# Mutating a minibinder against a Flavobacterium phosphoesterase

The target was a DHH family phosphoesterase from Flavobacterium.

Target sequence: MMTTNEIEALKELLASPKKIAIIPHRNPDGDAMGSCLGLYHFLLQKNHEVSVISPNEFPNFLAWLPDAEKVLIFEKETENCTEKLNQADIIFTLDFNALHRVGDFMQATLEKLDKTFVMIDHHQAPDNYSKFTFSDTGYGSTCEMVYHFIHQ

Starting binder: GLDFKKMAKAFKGFEDEGAIFAVMVYLEKDPKKRDKKIKRLTKKAKKAFRDEMKKEKKDEKEIDKEVEKRANQLEKGMRAIAAEIDKEEQ

In silico complex, binder last:
Amino acid sequence: MMTTNEIEALKELLASPKKIAIIPHRNPDGDAMGSCLGLYHFLLQKNHEVSVISPNEFPNFLAWLPDAEKVLIFEKETENCTEKLNQADIIFTLDFNALHRVGDFMQATLEKLDKTFVMIDHHQAPDNYSKFTFSDTGYGSTCEMVYHFIHQ
Amino acid sequence: GLDFKKMAKAFKGFEDEGAIFAVMVYLEKDPKKRDKKIKRLTKKAKKAFRDEMKKEKKDEKEIDKEVEKRANQLEKGMRAIAAEIDKEEQ
């Protein structure tokens, strides 16, 4: 749903090293975690300072994923995570399209921020919090969307 | 580039998890480094699978068999992606 001009603006923004946070929904599933960690790896390769911040613990069967041990848990390290969010240049939200999906506590923190939000999501009826919105119900997963995003 | 349908087919049994492994393989363009990365990721996955299956108190031979089965499926997926990359570079 982004125009060519919006895509080019996002590319220009990401052309130099940035501090980036990547956030899945609360109780993240395989699509949420896979998409977050895939994007994490891509952005690290582009010399960004990247943190994945999950609202809460993800299931044990996902802990084996590469770099899953580096994911910060907002509920457990709230002060550290809040500092990362305050310092971020860009905040990616993956596999959800409304800030309440991260839970009340983290939602309150995110709503106080004046930051550039980038949404990547395939669900219907996206909210209006993001400056860059990759929202397309035609994709079967957010992982698929991240795969295409990386090839741009 | 590699289309998503080929990636998803390559990772049967790991439909969501496959995306991160496909990205990790795709991002390493040097064939020798990519092969080493695939081997390292497979070894790490075996360790993880074994640790998880031990919690279920399965007999050791059964655990070994299942760990190898799952690890081979994952490695097959990664090597399928690597093969597609090699085809595109010719």

All structures and effects described here were computed with a structural model and remain unverified by experiment.

## The binder's N-terminal loop

The first step applied L2R to the starting design, which served as the initial template. Binder L2 lay in a loop and formed a backbone hydrogen bond to target Y147. The model predicted unaltered binding, so the template was retained. R2 only grazed target Y147, H148 and H151, while binder A22 came to rest against Y147. The long, charged side chain apparently found no firm partner here.

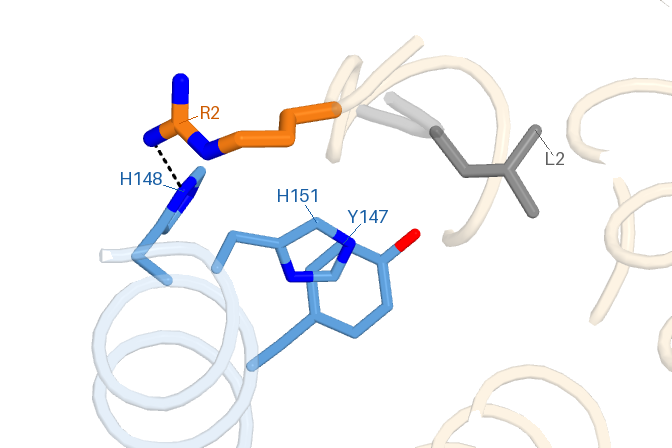
L2R is shown with target Y147, H148 and H151, with the old side chain gray, the new one orange and the target's residues blue, as in all the close-ups. These views use one predicted model apiece and draw its polar contacts as dashes; the description keeps to bonds found in a majority of the models.

Step 2 replaced the same leucine, with its backbone bond to target Y147, through L2H. The variant was predicted to bind about as strongly as the template and was not adopted. H2 hydrogen-bonded to Y147 and lay against both that residue and target H151, and binder A22 again met Y147. Since leucine, arginine and histidine fared alike, this position probably depended little on its side chain.

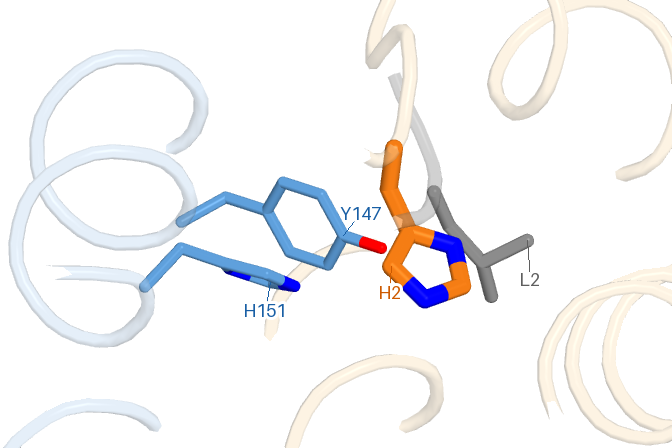
L2H is shown with target Y147 and H151.

## Helices 2 and 3, from target H41 to W64

Step 3 made L27H in the binder's helix 2. L27 had rested against target H41, F42 and Q45, and its backbone had hydrogen-bonded to Q45. Taken on its own, L27H appeared to disfavor binding in the model, and it was discarded. The variant could not be placed reliably on the target, so no new contacts could be read. A polar imidazole may have been a poor substitute for leucine beside the greasy ring of F42.

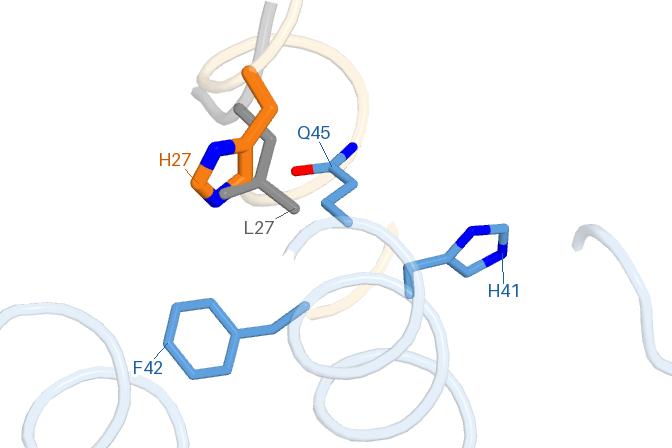
L27H is shown with target H41, F42 and Q45.

Step 4 introduced F21Y, adding a hydroxyl to a helix 2 ring that lay against target W64 and P66. Once this mutation was made, the predicted interaction was undermined, and F21 stayed. No trustworthy bound arrangement emerged, leaving the cause uncertain. A hydroxyl at an interface generally needs room and a hydrogen-bond partner, and this particular template may not have offered them.

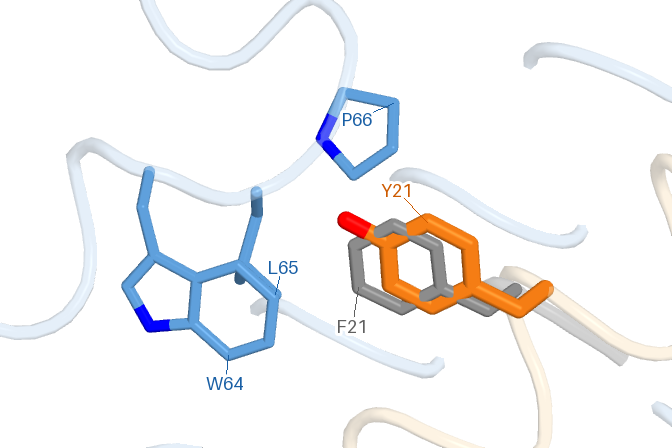
F21Y is shown with target W64, L65 and P66.

In step 5, M24A shortened a helix 2 side chain that had reached target H41 and P66. The model's estimate was that this weakened binding greatly, and the mutation was dropped. Here too, the binder's position on the target was uncertain. Alanine was probably too small to fill the space between H41 and P66, giving up the buried nonpolar surface that a longer side chain supplies.

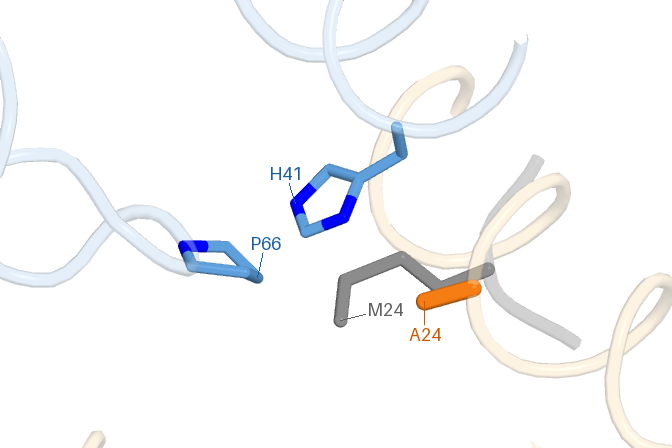
M24A is shown with target H41 and P66.

Step 6 evaluated A48R in helix 3, where the binder's alanine had sat against target W64. The result was a looser predicted binder than the template, and it was set aside. R48 still touched W64, and it added a hydrogen bond to the backbone of target A63 and a salt bridge with target E69. These contacts did not explain the decline. Possibly the cost of ordering and partly dehydrating an arginine outweighed what its polar bonds returned.

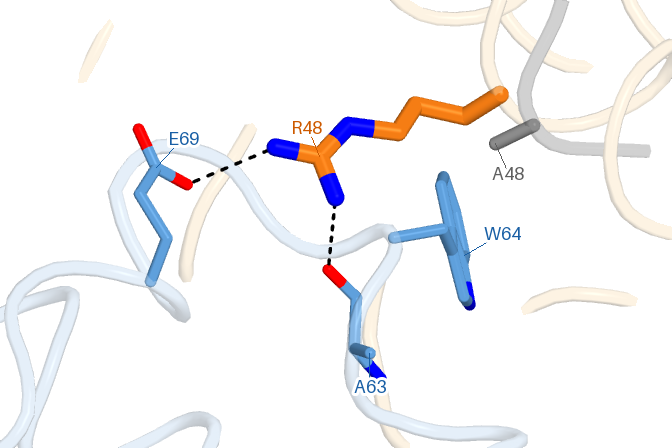
A48R is shown with target A63, W64 and E69.

Step 7 combined two helix 2 mutations, A19F/M24I. Binder A19 had touched target C143, while M24 had contacted target H41 and P66. The model output for the pair was improved binding, and this variant became the template.

F19 spread across target G34, S35, G38, C143, V146 and Y147, and I24 kept the contacts with H41 and P66. Elsewhere, binder F4 reached C143, and binder D16 gained a hydrogen bond to the backbone of target D31. Glycines leave room on a helix surface, so the phenyl ring plausibly filled a hollow, while isoleucine preserved nonpolar bulk at position 24. Neither mutation was tested alone, so the gain could only be credited to the pair.

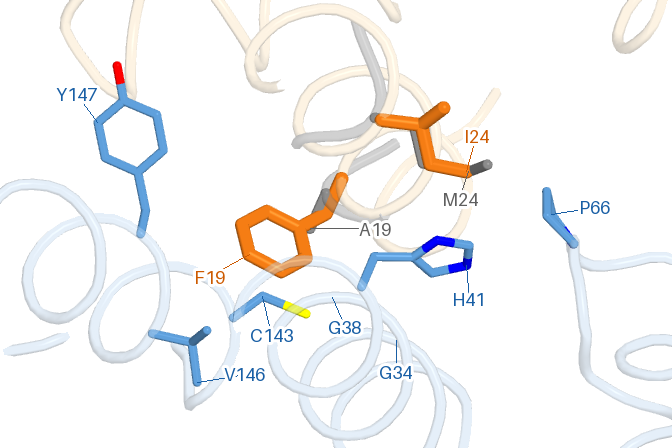
A19F/M24I is shown with target G34, G38, H41, P66, C143, V146 and Y147.

## Helix 3 beside target N60 and W64

Step 8 assessed F49W, enlarging a binder ring that lay against target W64. The variant was expected to bind about as strongly as the template, which remained in place. W49 also leaned on W64. Binder I20 gained target G34 and L65 but left H41, binder E52 hydrogen-bonded to target N60, and binder L27 lost its backbone bond to target Q45. The larger ring seemed to redistribute contacts without a net benefit.

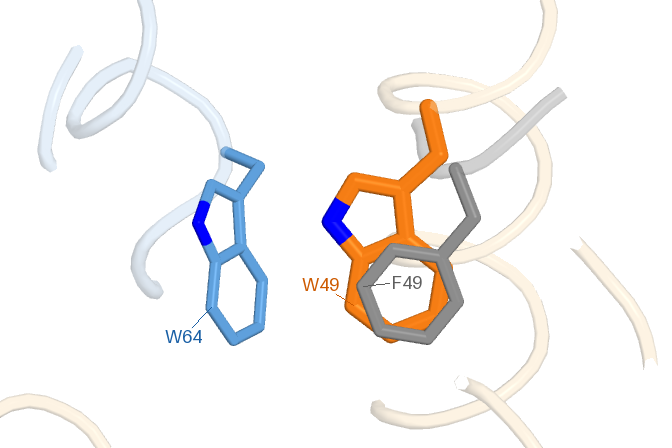
F49W is shown with target W64.

Step 9 used E52D to shorten an acidic helix 3 side chain that only brushed target N60. By itself, the mutation appeared binding-neutral in the prediction and was not kept. D52 had no lasting contact with the target, and a hydrogen bond between binder Y26 and target H151 disappeared. The glutamate had probably contributed too little for its shortening to matter.

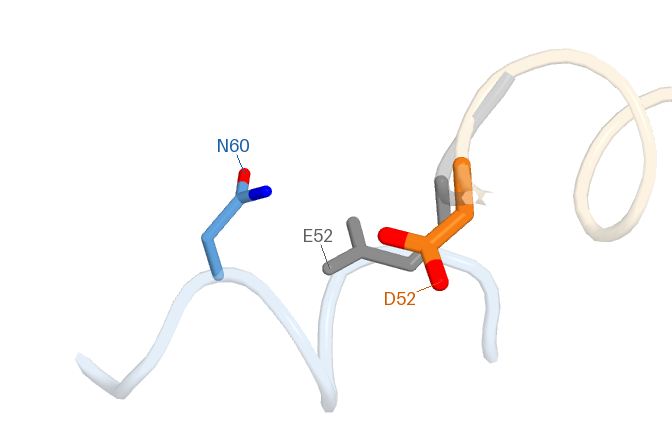
E52D is shown with target N60.

## Helix 2 against target L62 to P66

Step 10 made I20A, trimming a binder side chain that had touched target L37, H41 and P66. With this mutation in place, the modelled interaction was strengthened, and the variant became the template.

A20 retained L37 and P66 but no longer reached H41. Binder M7, D16 and E17 picked up contacts with target Y147, C143 and G30, respectively. Meanwhile, D16 lost G30 and its bond to the backbone of target D31, and binder F19 lost target G34. The contacts alone did not account for the gain. One reading is that branched isoleucine had crowded this spot, whereas alanine, which also favors helices, let helix 2 settle more comfortably.

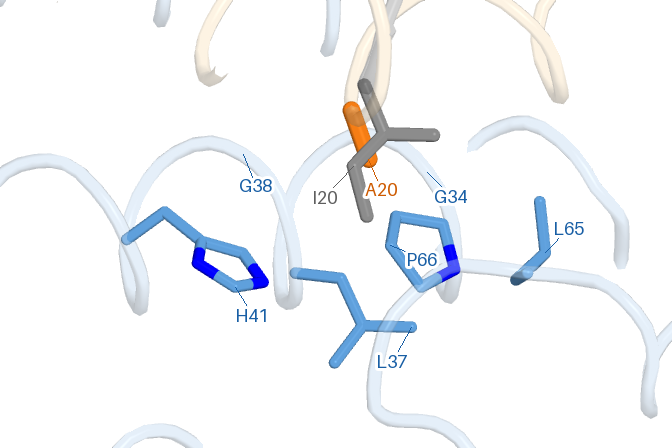
I20A is shown with target G34, L37, G38, H41, L65 and P66.

Step 11 returned to F21Y, now in a template carrying A19F/I20A/M24I, where binder F21 lay against target W64, L65 and P66. The computed verdict was stronger binding, and the mutation was carried into the template.

Y21 kept the ring's contacts and added a hydrogen bond to the backbone of W64. Binder D16 moved from target C143 back to G30. The same mutation had been unfavorable in step 4, so its value evidently depended on its surroundings. The intervening mutations may have positioned the ring so that a hydroxyl could reach a partner. A substitution rejected in one template can therefore deserve another test once its neighbors have changed.

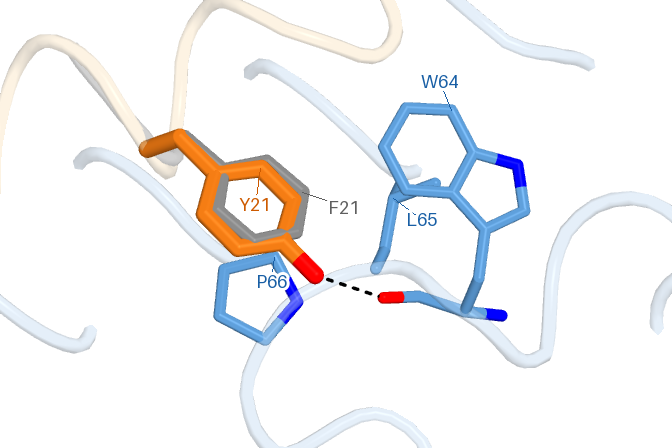
F21Y is shown with target W64, L65 and P66.

Step 12 evaluated D3P/E17A. Binder D3, in the N-terminal loop, had made only glancing contact with target Y147, while E17 in helix 2 had lain along target L62, W64 and L65. The resulting binder was predicted to be far looser than the template and was rejected. P3 made no persistent contact, A17 kept only W64, and binder F19 lost target S35. Either lost packing at position 17 or a proline-stiffened loop could have contributed, and this step could not separate them.

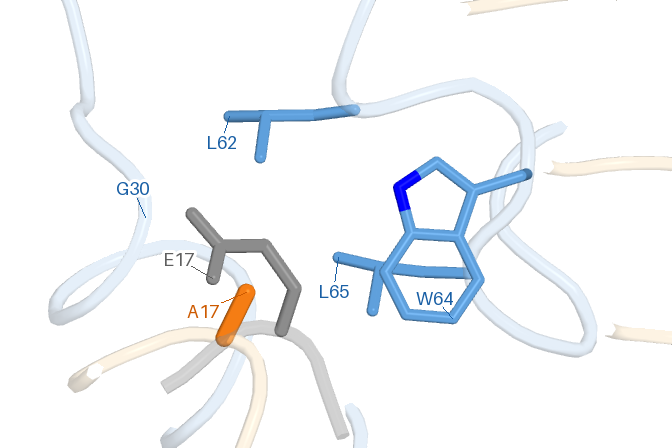
E17A is shown with target G30, L62, W64 and L65.

Step 13 applied E17A alone, again removing the side chain that ran along target L62, W64 and L65. The model returned severely impaired binding, so E17 was preserved. A17 now merely skimmed target S141 and C143, suggesting that the binder had shifted. Binder D16 lost target G30, and binder K44 lost its salt bridge with target D67.

E17A was thus sufficient for a large predicted loss, although the effect of D3P alone remained unknown. Glutamate has nonpolar methylene groups beneath its charged tip, and these probably provided packing that alanine could not.

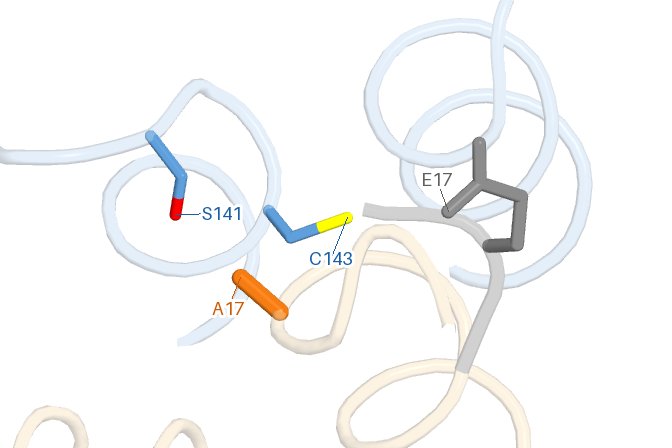
E17A is shown with target S141 and C143, with the old binder superimposed on the new pose.

## Contacts with target D31, N60 and W64

Step 14 reassessed F49W in the current template, where binder F49 still met target W64. Predicted binding was about as strong as before, and phenylalanine was retained. W49 simply took over the contact with W64. As in step 8, either aromatic ring seemed adequate, and the extra area of tryptophan brought no evident advantage.

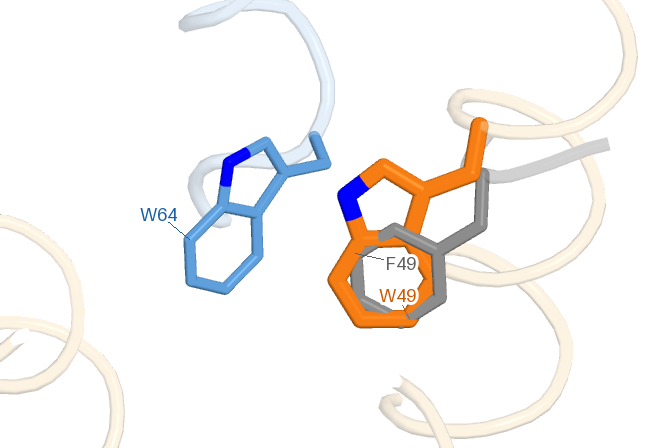
F49W is shown with target W64.

Step 15 introduced D16N in helix 2. Binder D16 had touched target G30 and D31, placing its negative charge near that of D31. Considered alone, the mutation appeared neutral for modelled binding, and the template did not change. N16 kept both contacts, added target C143 and removed the pairing of like charges. The repulsion may have been mild, perhaps screened by water, or its relief may have been offset elsewhere.

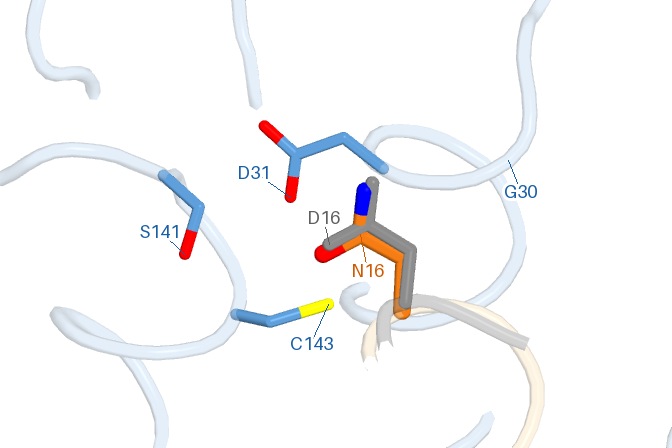
D16N is shown with target G30, D31, S141 and C143.

Step 16 revisited E52D, with binder E52 now resting against target F61. After the mutation, the predicted interaction was essentially preserved, and E52 stayed. D52 touched both F61 and target N60, forming a hydrogen bond to N60. Together with step 9, this suggested that either acid served equally well, perhaps because an exposed hydrogen bond largely replaces one made to water.

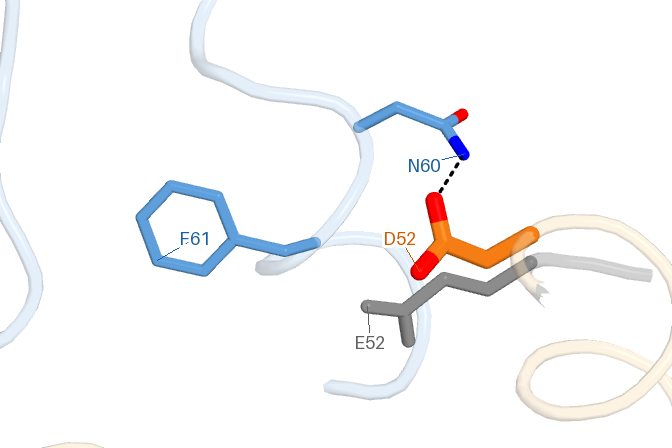
E52D is shown with target N60 and F61.

## What this target wants from a binder

The best design was the template from step 11, carrying A19F/I20A/F21Y/M24I. It was predicted to bind far better than the starting design, with a confidently modelled interface.

Final binder: GLDFKKMAKAFKGFEDEGFAYAVIVYLEKDPKKRDKKIKRLTKKAKKAFRDEMKKEKKDEKEIDKEVEKRANQLEKGMRAIAAEIDKEEQ

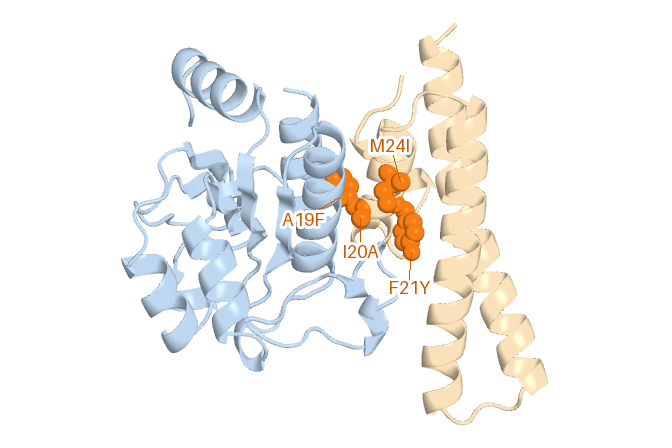
The whole final complex is shown with the target pale blue, the binder pale orange and the side chains that differ from the start as orange spheres.

The predictions favored an interface carried by the binder's helix 2, with side chains sized to each site. F19 covered the target surface around G38, C143, V146 and Y147, and I24 lay against target H41 and P66, though their benefit was seen only jointly. Position 20 did better with a small alanine facing target L37 and P66. Tyrosine at position 21 bonded to the backbone of target W64, but was favored only after the nearby mutations. The long side chain of E17 along target L62, W64 and L65, and the nonpolar L27 beside target F42, were both worth keeping.

Target W64 was also surrounded by binder F14, A48, F49 and L74, while binder F4 and M7 met target Y147. Binder K44 formed salt bridges with target D67 and E69, although its importance was not tested. Positions 2, 16, 49 and 52 tolerated the substitutions tried without a clear gain.

The predictions argued most strongly against alanine at binder positions 17 and 24, and also against histidine at 27 and arginine at 48. Overall, they favored well-fitted packing along helix 2, while added polar bonds on helix 3 brought no predicted improvement.